Interviewer: The target is a DUF306 domain-containing protein from Bacteroidota.

Target sequence: MINRFLLIFALVTFFCCQKEDFQNNLAETILGNWNIEEGGNFFFEKDSFSASLGCNTFFGEIKITDETINFYLIASTKIGCNDQLRQLEEQFVLLLENSTLIFNIDENLAKLYNSERELIFTLYRK

Starting nanobody, numbered sequentially: QVQLVESGGGLVQAGGSLRLSCAASGNIPSNRVMGWYRQTPGSQRELVATIVYLANGRAGNTNYVDSVKGRFTISGDNAKNTVYLQMSSLKPEDTAVYYCNLFEVDFGGGEEYDYWGQGTQVTVSS

This is the structural model for those sequences.
């Protein structure tokens, strides 16, 4: 009698935990370290990100909702760079500050699109 | 206010190893970017390696300039407020003054701190 009661209780809690874990996994798939196909990297955390293109480190606050990343606040270190890297960094900031990106992940590959469905980044898991 | 003190530089033969240390003291922010930069006379400081501390000071992303990937490793010890640069397979072109840097991460454009150590000379003889 008591053993059957304990078994039923354990099964119910098991199903609840699996459902919540499954729902949380979608948002967690973008978290972690990613290499940018053209060079550099992203690191995504729950509420923040960091990135580098080879000179300054960029970091900021984000919000991940479903398959969407909203970039709110972006700052960077302020070391001097060669002209090519400086221009890439300026373009990078412009892409992120005014963008909501939509991500599509297949295990080790992430593609990030703008709201017009243009591909902005191709990322490979580090 | 933060003070940074580098140590571990010196003269080493090509192919050798050195370990640089950067001890931080003072009011050290939890969220920060720390790193190593190097400079030869007449040139701008160049990135060597960075380590990012976000999410209440949790160590995260590391980044390296291409010329040191696979040879240099940045790491940190939060209990000692110290970051390290393990340098292996040293080449004459690694000869430079190495500087430690700490950049305080402040989302939302608040006050930012950008602190530098005094530098430590690394000389790699052929």
């Amino acid at each position: 009698m008591i053993n059957r009661f304990l078994l039923i209780f354990a099964l119910v809690t098991f199903f609840c935990c699996q459902k919540e874990d499954f729902q949380n996994n979608l948002a967690e798939t973008i978290l972690g370290n990613w290499n940018i196909e053209e060079g550099g990297n992203f690191f995504f955390e729950k509420d923040s990100f960091s990135a580098s293109l080879g000179c300054n480190t960029f970091f900021g606050e984000i919000k991940i909702t479903d398959e969407t990343i909203n970039f709110y606040l972006i700052a960077s270190t302020k070391i001097g760079c060669n002209d090519q890297l400086r221009q890439l960094e300026e373009q990078f900031v412009l892409l992120l500050e005014n963008s909501t990106l939509i991500f599509n992940i297949d295990e080790n590959l992430a593609k990030l699109y703008n709201s017009e469905r243009e591909l902005i980044f191709t990322l490979y898991r580090k | 206010q933060v003070q940074l003190v580098e140590s571990g530089g010196g003269l080493v033969q090509a192919g050798g190893s050195l370990r640089l240390s950067c001890a931080a003291s003072g009011n050290i922010p939890s969220n920060r970017v720390m790193g190593w930069y190097r400079q030869t006379p007449g040139s701008q400081r160049e990135l060597v390696a960075t380590i990012v501390y976000l999410a209440n000071g949790r160590a995260g992303n590391t980044n390296y300039v291409d010329s040191v990937k696979g040879r240099f490793t940045i790491s940190g010890d939060n209990a000692k407020n110290t970051v390290y640069l393990q340098m292996s397979s040293l080449k004459p072109e690694d000869t430079a003054v190495y500087y430690c840097n700490l950049f305080e991460v402040d989302f939302g454009g608040g006050e930012e701190y950008d602190y530098w150590g005094q530098g430590t000379q690394v000389t790699v003889s052929s």

Designer: All structures and binding outcomes here are computed predictions, not measurements.

Interviewer: The first mutant is F103L, in the binder's CDR3. What does the phenylalanine touch?

Designer: It rests against the target's Phe59, Ser76 and Thr77. The mutation brings a large predicted loss, and the binder no longer has a reliable modelled position on the target. Leucine is also hydrophobic, so the ring's size and flat shape probably matter.

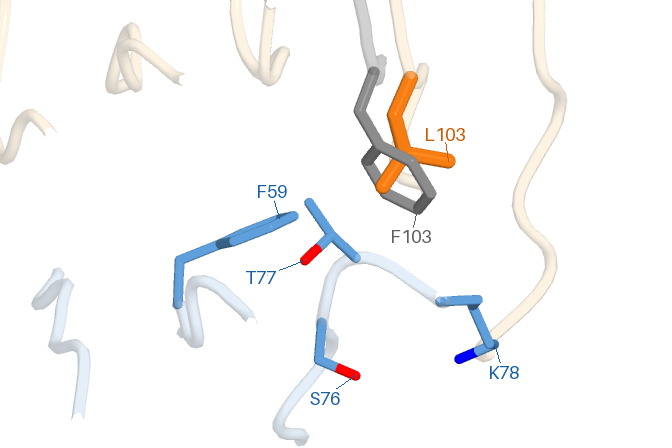
F103L beside Phe59, Ser76, Thr77 and Lys78, with the old side chain gray, the new one orange and target residues blue. Dashes in these pictures mark polar contacts in a single prediction; some don't hold up in repeat predictions, and the text doesn't count them.

Interviewer: What about P29L, in CDR1?

Designer: Pro29 has no lasting contact with the target. Predicted affinity is much higher with leucine, and this mutant becomes the parent sequence. Leu29 makes no lasting contact either, though the binder's Phe107 now reaches the target's Ala75. Removing proline's backbone constraint may let the loops settle differently, but the contacts alone don't explain so large an effect.

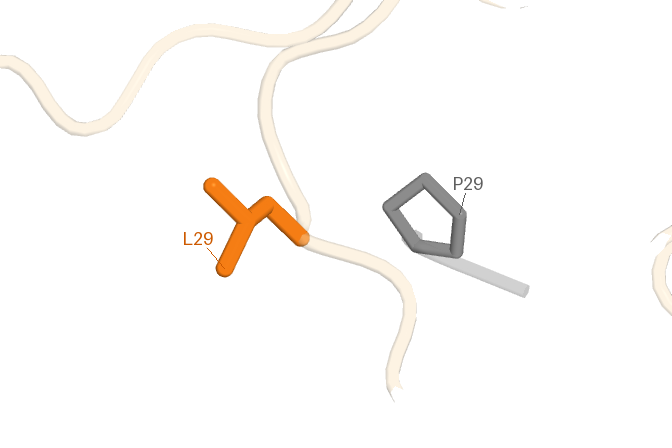
P29L, with no target residue near enough to be drawn.

Interviewer: How does F107E fare, in CDR3?

Designer: Phe107 lies across the target's Phe59, Gly60, Glu61, Leu73 and Ala75. Glutamate is predicted to be deleterious. It keeps no stable hold on the target, probably because a negative charge suits neither this largely nonpolar patch nor the neighbouring Glu61.

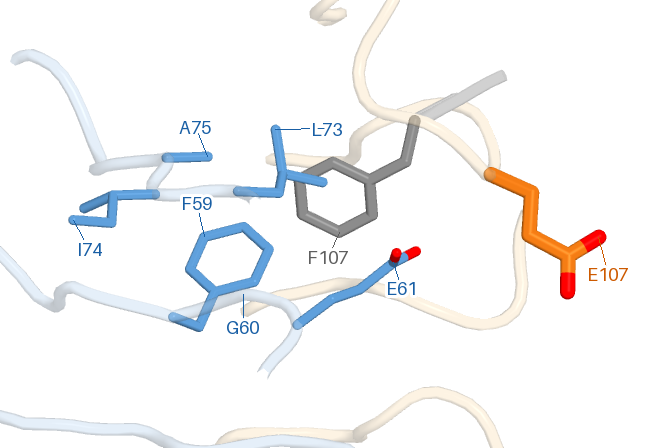
F107E with the target's Phe59, Gly60, Glu61, Leu73, Ile74 and Ala75.

Interviewer: And N101I, at the base of CDR3?

Designer: Asn101 doesn't consistently touch the target. Isoleucine is predicted to destabilize the complex severely, leaving no dependable binding arrangement. No lost contact accounts for that. Perhaps asparagine supports the loop's shape in a way that a branched, nonpolar side chain cannot.

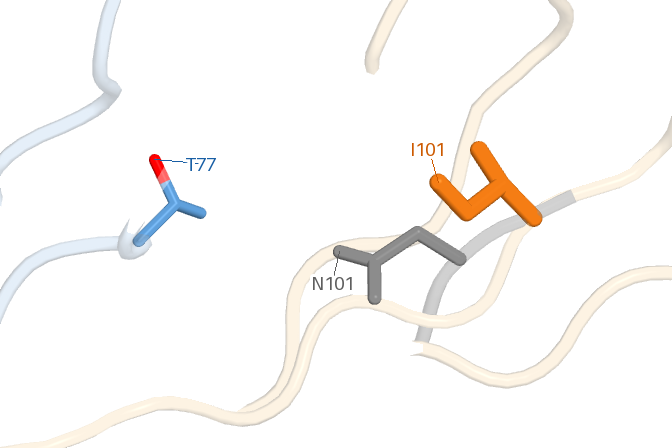
N101I near the target's Thr77.

Interviewer: Back at position 107, what does F107L do?

Designer: It replaces the ring spanning the target's Phe59, Gly60, Glu61, Leu73 and Ala75, and predicted affinity is lower. Leucine touches only Glu61. Hydrophobicity alone seems insufficient, since the smaller side chain leaves most of the patch uncovered.

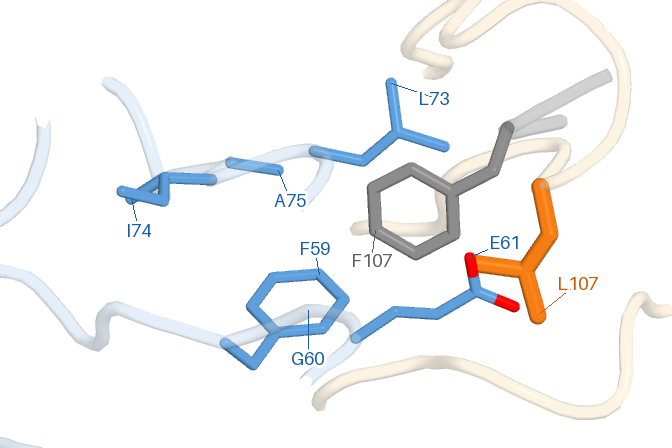
F107L with the target's Phe59, Gly60, Glu61, Leu73, Ile74 and Ala75.

Interviewer: What happens with L54Q, in CDR2?

Designer: Leu54 sits against the target's Ser48. Glutamine gives a predicted gain and joins Leu29 in the parent sequence. It keeps Ser48, reaches Phe59 and hydrogen-bonds to the backbone of Gly60. The binder's Asn56 now meets Asp47 and bonds to Glu61, and its Arg58 bonds to Glu45 through the backbone, while its Asn61 loses a bond to Asn41. A polar side chain plausibly suits this region of serines and accessible backbone better than leucine.

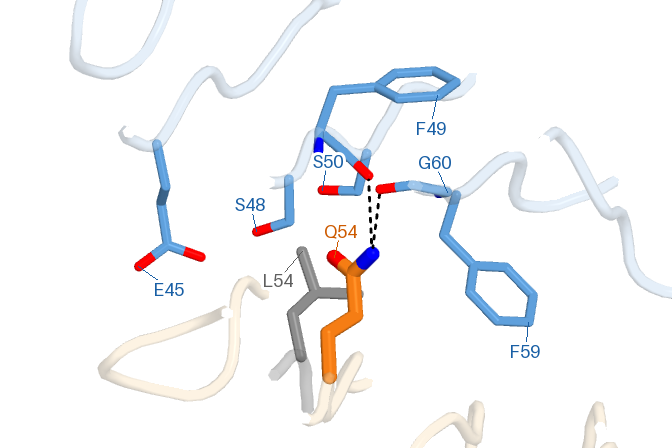
L54Q with the target's Glu45, Ser48, Phe49, Ser50, Phe59 and Gly60.

Interviewer: Suppose that position then becomes threonine, Q54T?

Designer: Gln54 contacts the target's Ser48 and Phe59 and the Gly60 backbone. The change is predicted to be neutral, so glutamine stays. Threonine touches only Ser48, and the contacts just acquired by the binder's Asn56 and Arg58 disappear. Those bonds therefore look dispensable, and the earlier predicted gain may owe more to replacing leucine with something polar.

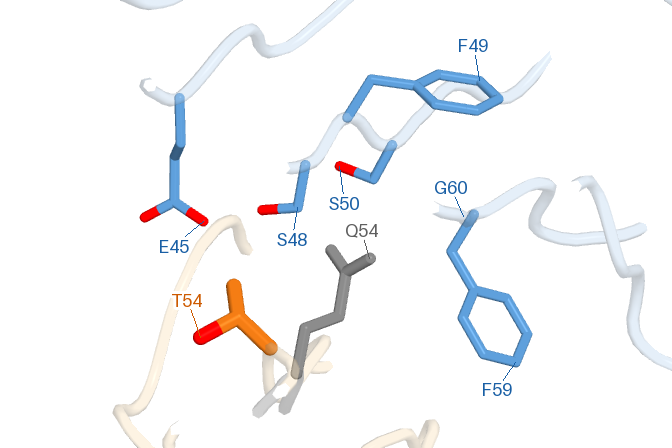
Q54T with the target's Glu45, Ser48, Phe49, Ser50, Phe59 and Gly60.

Interviewer: How about N31Q, in CDR1?

Designer: Asn31 only grazes the target's Phe59. Lengthening it produces a predicted loss. Gln31 does settle against Phe59, but the binder's Gln54 gives up Phe59 and Gly60 and bonds to Ser48 instead, while its Asn56 leaves Asp47. The longer side chain may crowd CDR2, although threonine at 54 sheds similar contacts without a predicted cost, so the explanation is incomplete.

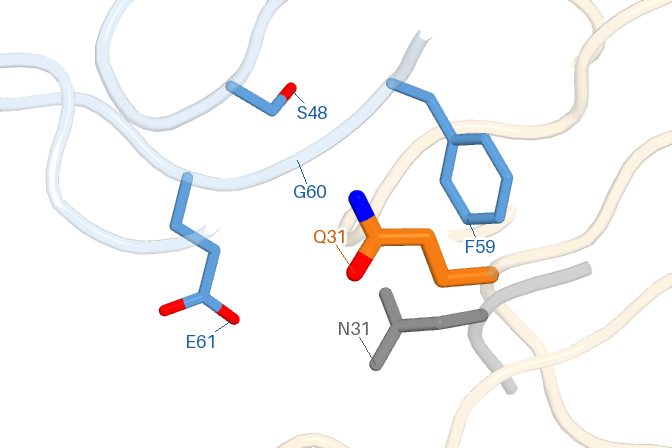
N31Q with the target's Ser48, Phe59, Gly60 and Glu61.

Interviewer: What do the predictions say about V52Q, in CDR2?

Designer: Val52 nestles against the target's Ser50 and Phe59. With glutamine, predicted affinity is far lower. Gln52 keeps only Ser50. The binder's Gln54 shifts from Phe59 and Gly60 to Glu45, its Asn56 leaves Asp47, and its Asn61 regains the bond to Asn41. A compact nonpolar group probably fits beside Phe59, where a longer, polar one disturbs the packing.

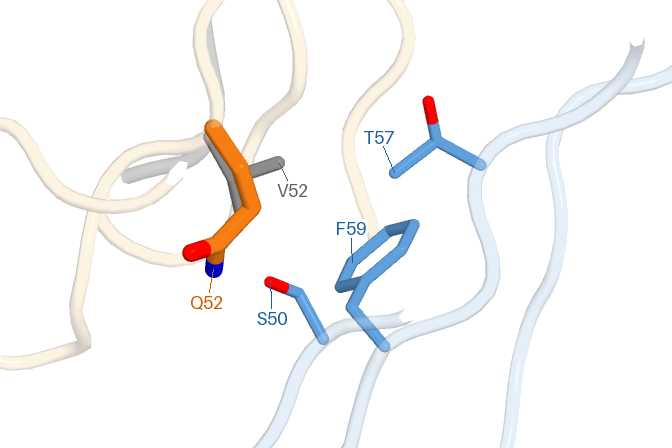
V52Q with the target's Ser50, Thr57 and Phe59.

Interviewer: And tryptophan in CDR3, F107W?

Designer: In the current parent sequence, Phe107 covers the target's Gly60, Glu61, Leu73 and Ala75. Tryptophan is predicted to stabilize the complex and is carried forward. It lets go of Glu61 but adds Phe59 and Ile74. Elsewhere, the binder's Leu47 meets Gly54, its Asn56 bonds to the Asp47 backbone and leans on Glu61, and its Val105 leaves Ala75. The broader ring system likely covers this nonpolar patch more fully.

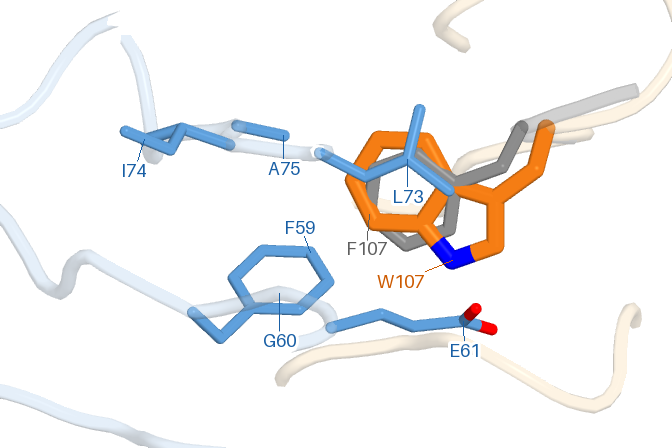
F107W with the target's Phe59, Gly60, Glu61, Leu73, Ile74 and Ala75.

Interviewer: What does F103I do?

Designer: Phe103 now lies against the target's Phe59, Ser76, Thr77 and Lys78. The mutation is predicted to be deleterious. Isoleucine retains only Thr77. The binder's Trp107 picks up Glu61, but its Leu47 comes away from Gly54 and its Asn56 stops packing against Glu61. As with leucine, an aliphatic side chain seems unable to bridge the surface as the ring does.

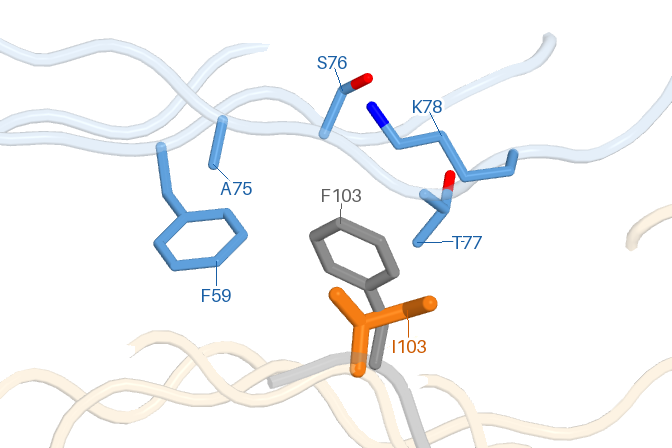
F103I with the target's Phe59, Ala75, Ser76, Thr77 and Lys78.

Interviewer: And methionine at 107, W107M?

Designer: Trp107 spreads over the target's Phe59, Gly60, Leu73, Ile74 and Ala75. Here the result is a predicted loss. Methionine touches Phe59, Glu61 and Leu73 but misses the rest. The binder's Gln54 regains Ser48, while its Asn56 loses the Asp47 backbone bond and its packing on Glu61. Together with glutamate and leucine, this suggests the site wants a broad aromatic face that a thin, flexible chain can't supply.

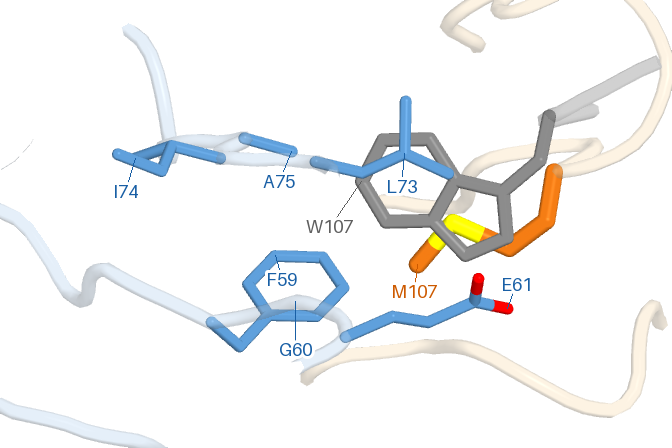
W107M with the target's Phe59, Gly60, Glu61, Leu73, Ile74 and Ala75.

Interviewer: What about R58H, in CDR2?

Designer: Arg58 forms a salt bridge with the target's Glu45 in the starting design, but in the parent sequence it holds that residue by a backbone hydrogen bond. Predicted affinity is essentially unchanged, and arginine stays. Histidine keeps the bond, which presumably depends little on the side chain. The binder's Asn56 again loses its Asp47 backbone bond and Glu61 packing, with no apparent cost.

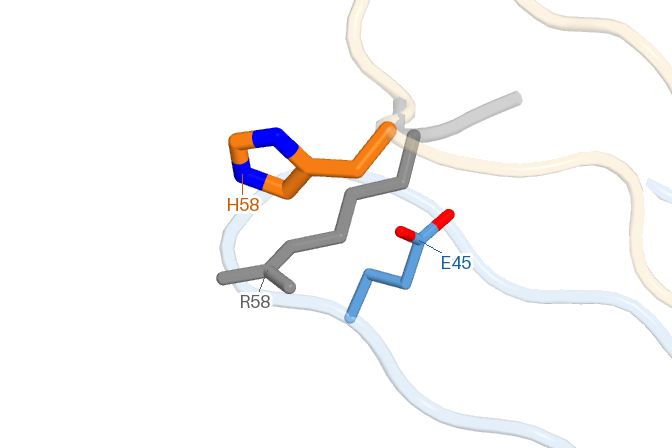
R58H beside the target's Glu45.

Interviewer: How does its neighbour respond to G57N?

Designer: Gly57 just brushes the target's Glu45 and Ser48. Asparagine is predicted to be neutral and isn't kept. It rests against Glu45 and hydrogen-bonds to it, while the binder's Gln54 picks up Ser48 and its Trp107 picks up Glu61. However, the binder's Arg58 loses its bond to Glu45, and Asn56 gives up the same contacts as before. The loop appears to trade one set of polar interactions for another of similar worth.

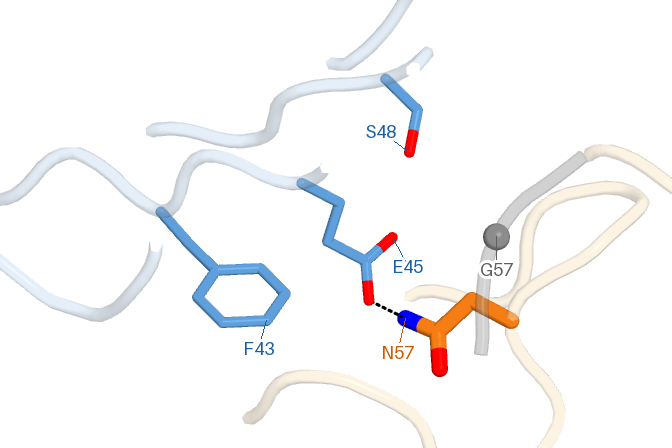
G57N with the target's Phe43, Glu45 and Ser48.

Interviewer: And R58S?

Designer: It replaces the arginine that holds the target's Glu45 through the backbone. There is no real predicted gain or loss, so the parent sequence stands. Serine preserves that bond and adds another to Glu45, while the binder's Asn56 loses its packing on Asp47 and Glu61 and its Asp47 backbone bond. With histidine also tolerated, arginine's charge seems unnecessary here.

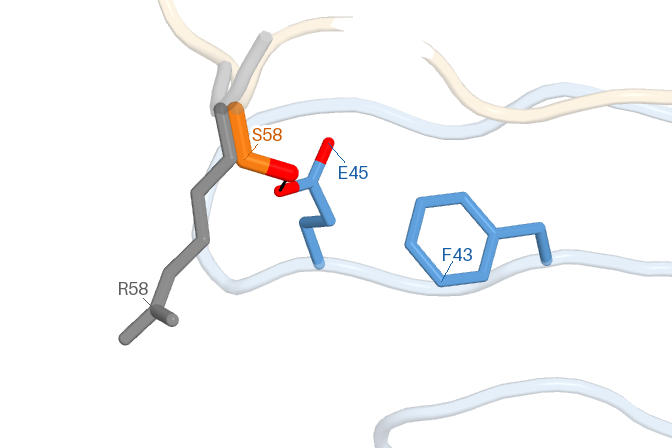
R58S with the target's Phe43 and Glu45.

Interviewer: Which design comes out best overall?

Designer: The one carrying P29L, L54Q and F107W. Its predicted affinity is much higher than that of the starting nanobody, and its interface is modelled with confidence.

Final sequence: QVQLVESGGGLVQAGGSLRLSCAASGNILSNRVMGWYRQTPGSQRELVATIVYQANGRAGNTNYVDSVKGRFTISGDNAKNTVYLQMSSLKPEDTAVYYCNLFEVDWGGGEEYDYWGQGTQVTVSS

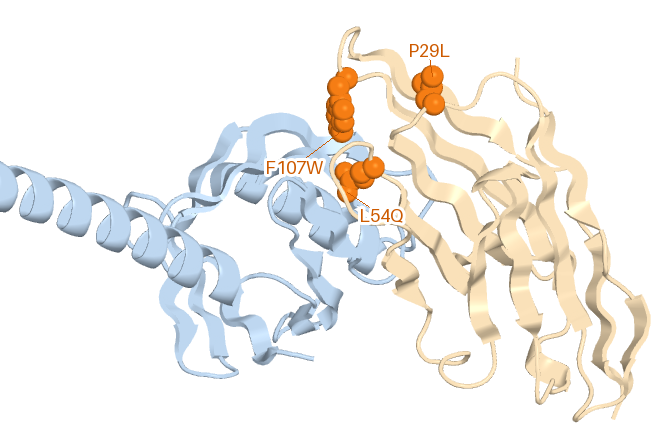
The whole final complex, with the target pale blue, the binder pale orange and the side chains that differ from the start as orange spheres.

Interviewer: So what does this target want from a binder?

Designer: The predictions favor close, nonpolar packing around the target's Phe59. On the binder, that means phenylalanine at 103, bridging Phe59 to Ser76, Thr77 and Lys78, and a large aromatic at 107, with tryptophan the best of those tried, extending over Leu73 to Ala75. Position 52 does better with compact valine than with glutamine.

In CDR2, they favor a polar residue at 54 and tolerate the changes tried at 57 and 58, where new hydrogen bonds bring no predicted gain. Positions with little direct contact matter too: leucine is preferred over proline at 29, and asparagine is best left at 31 and 101.

Other modelled contacts are untested by mutation. These include the binder's Val33 and Val105 on Phe59, Tyr37 and Trp116 on Ile79, Asn63 bonding to Asn41 and Ser52, and the salt bridge from Glu112 to Lys78.

Above all, the predictions argue against aliphatic replacements for the rings at 103 and 107, a negative charge at 107, a long polar side chain at 52, and isoleucine at 101.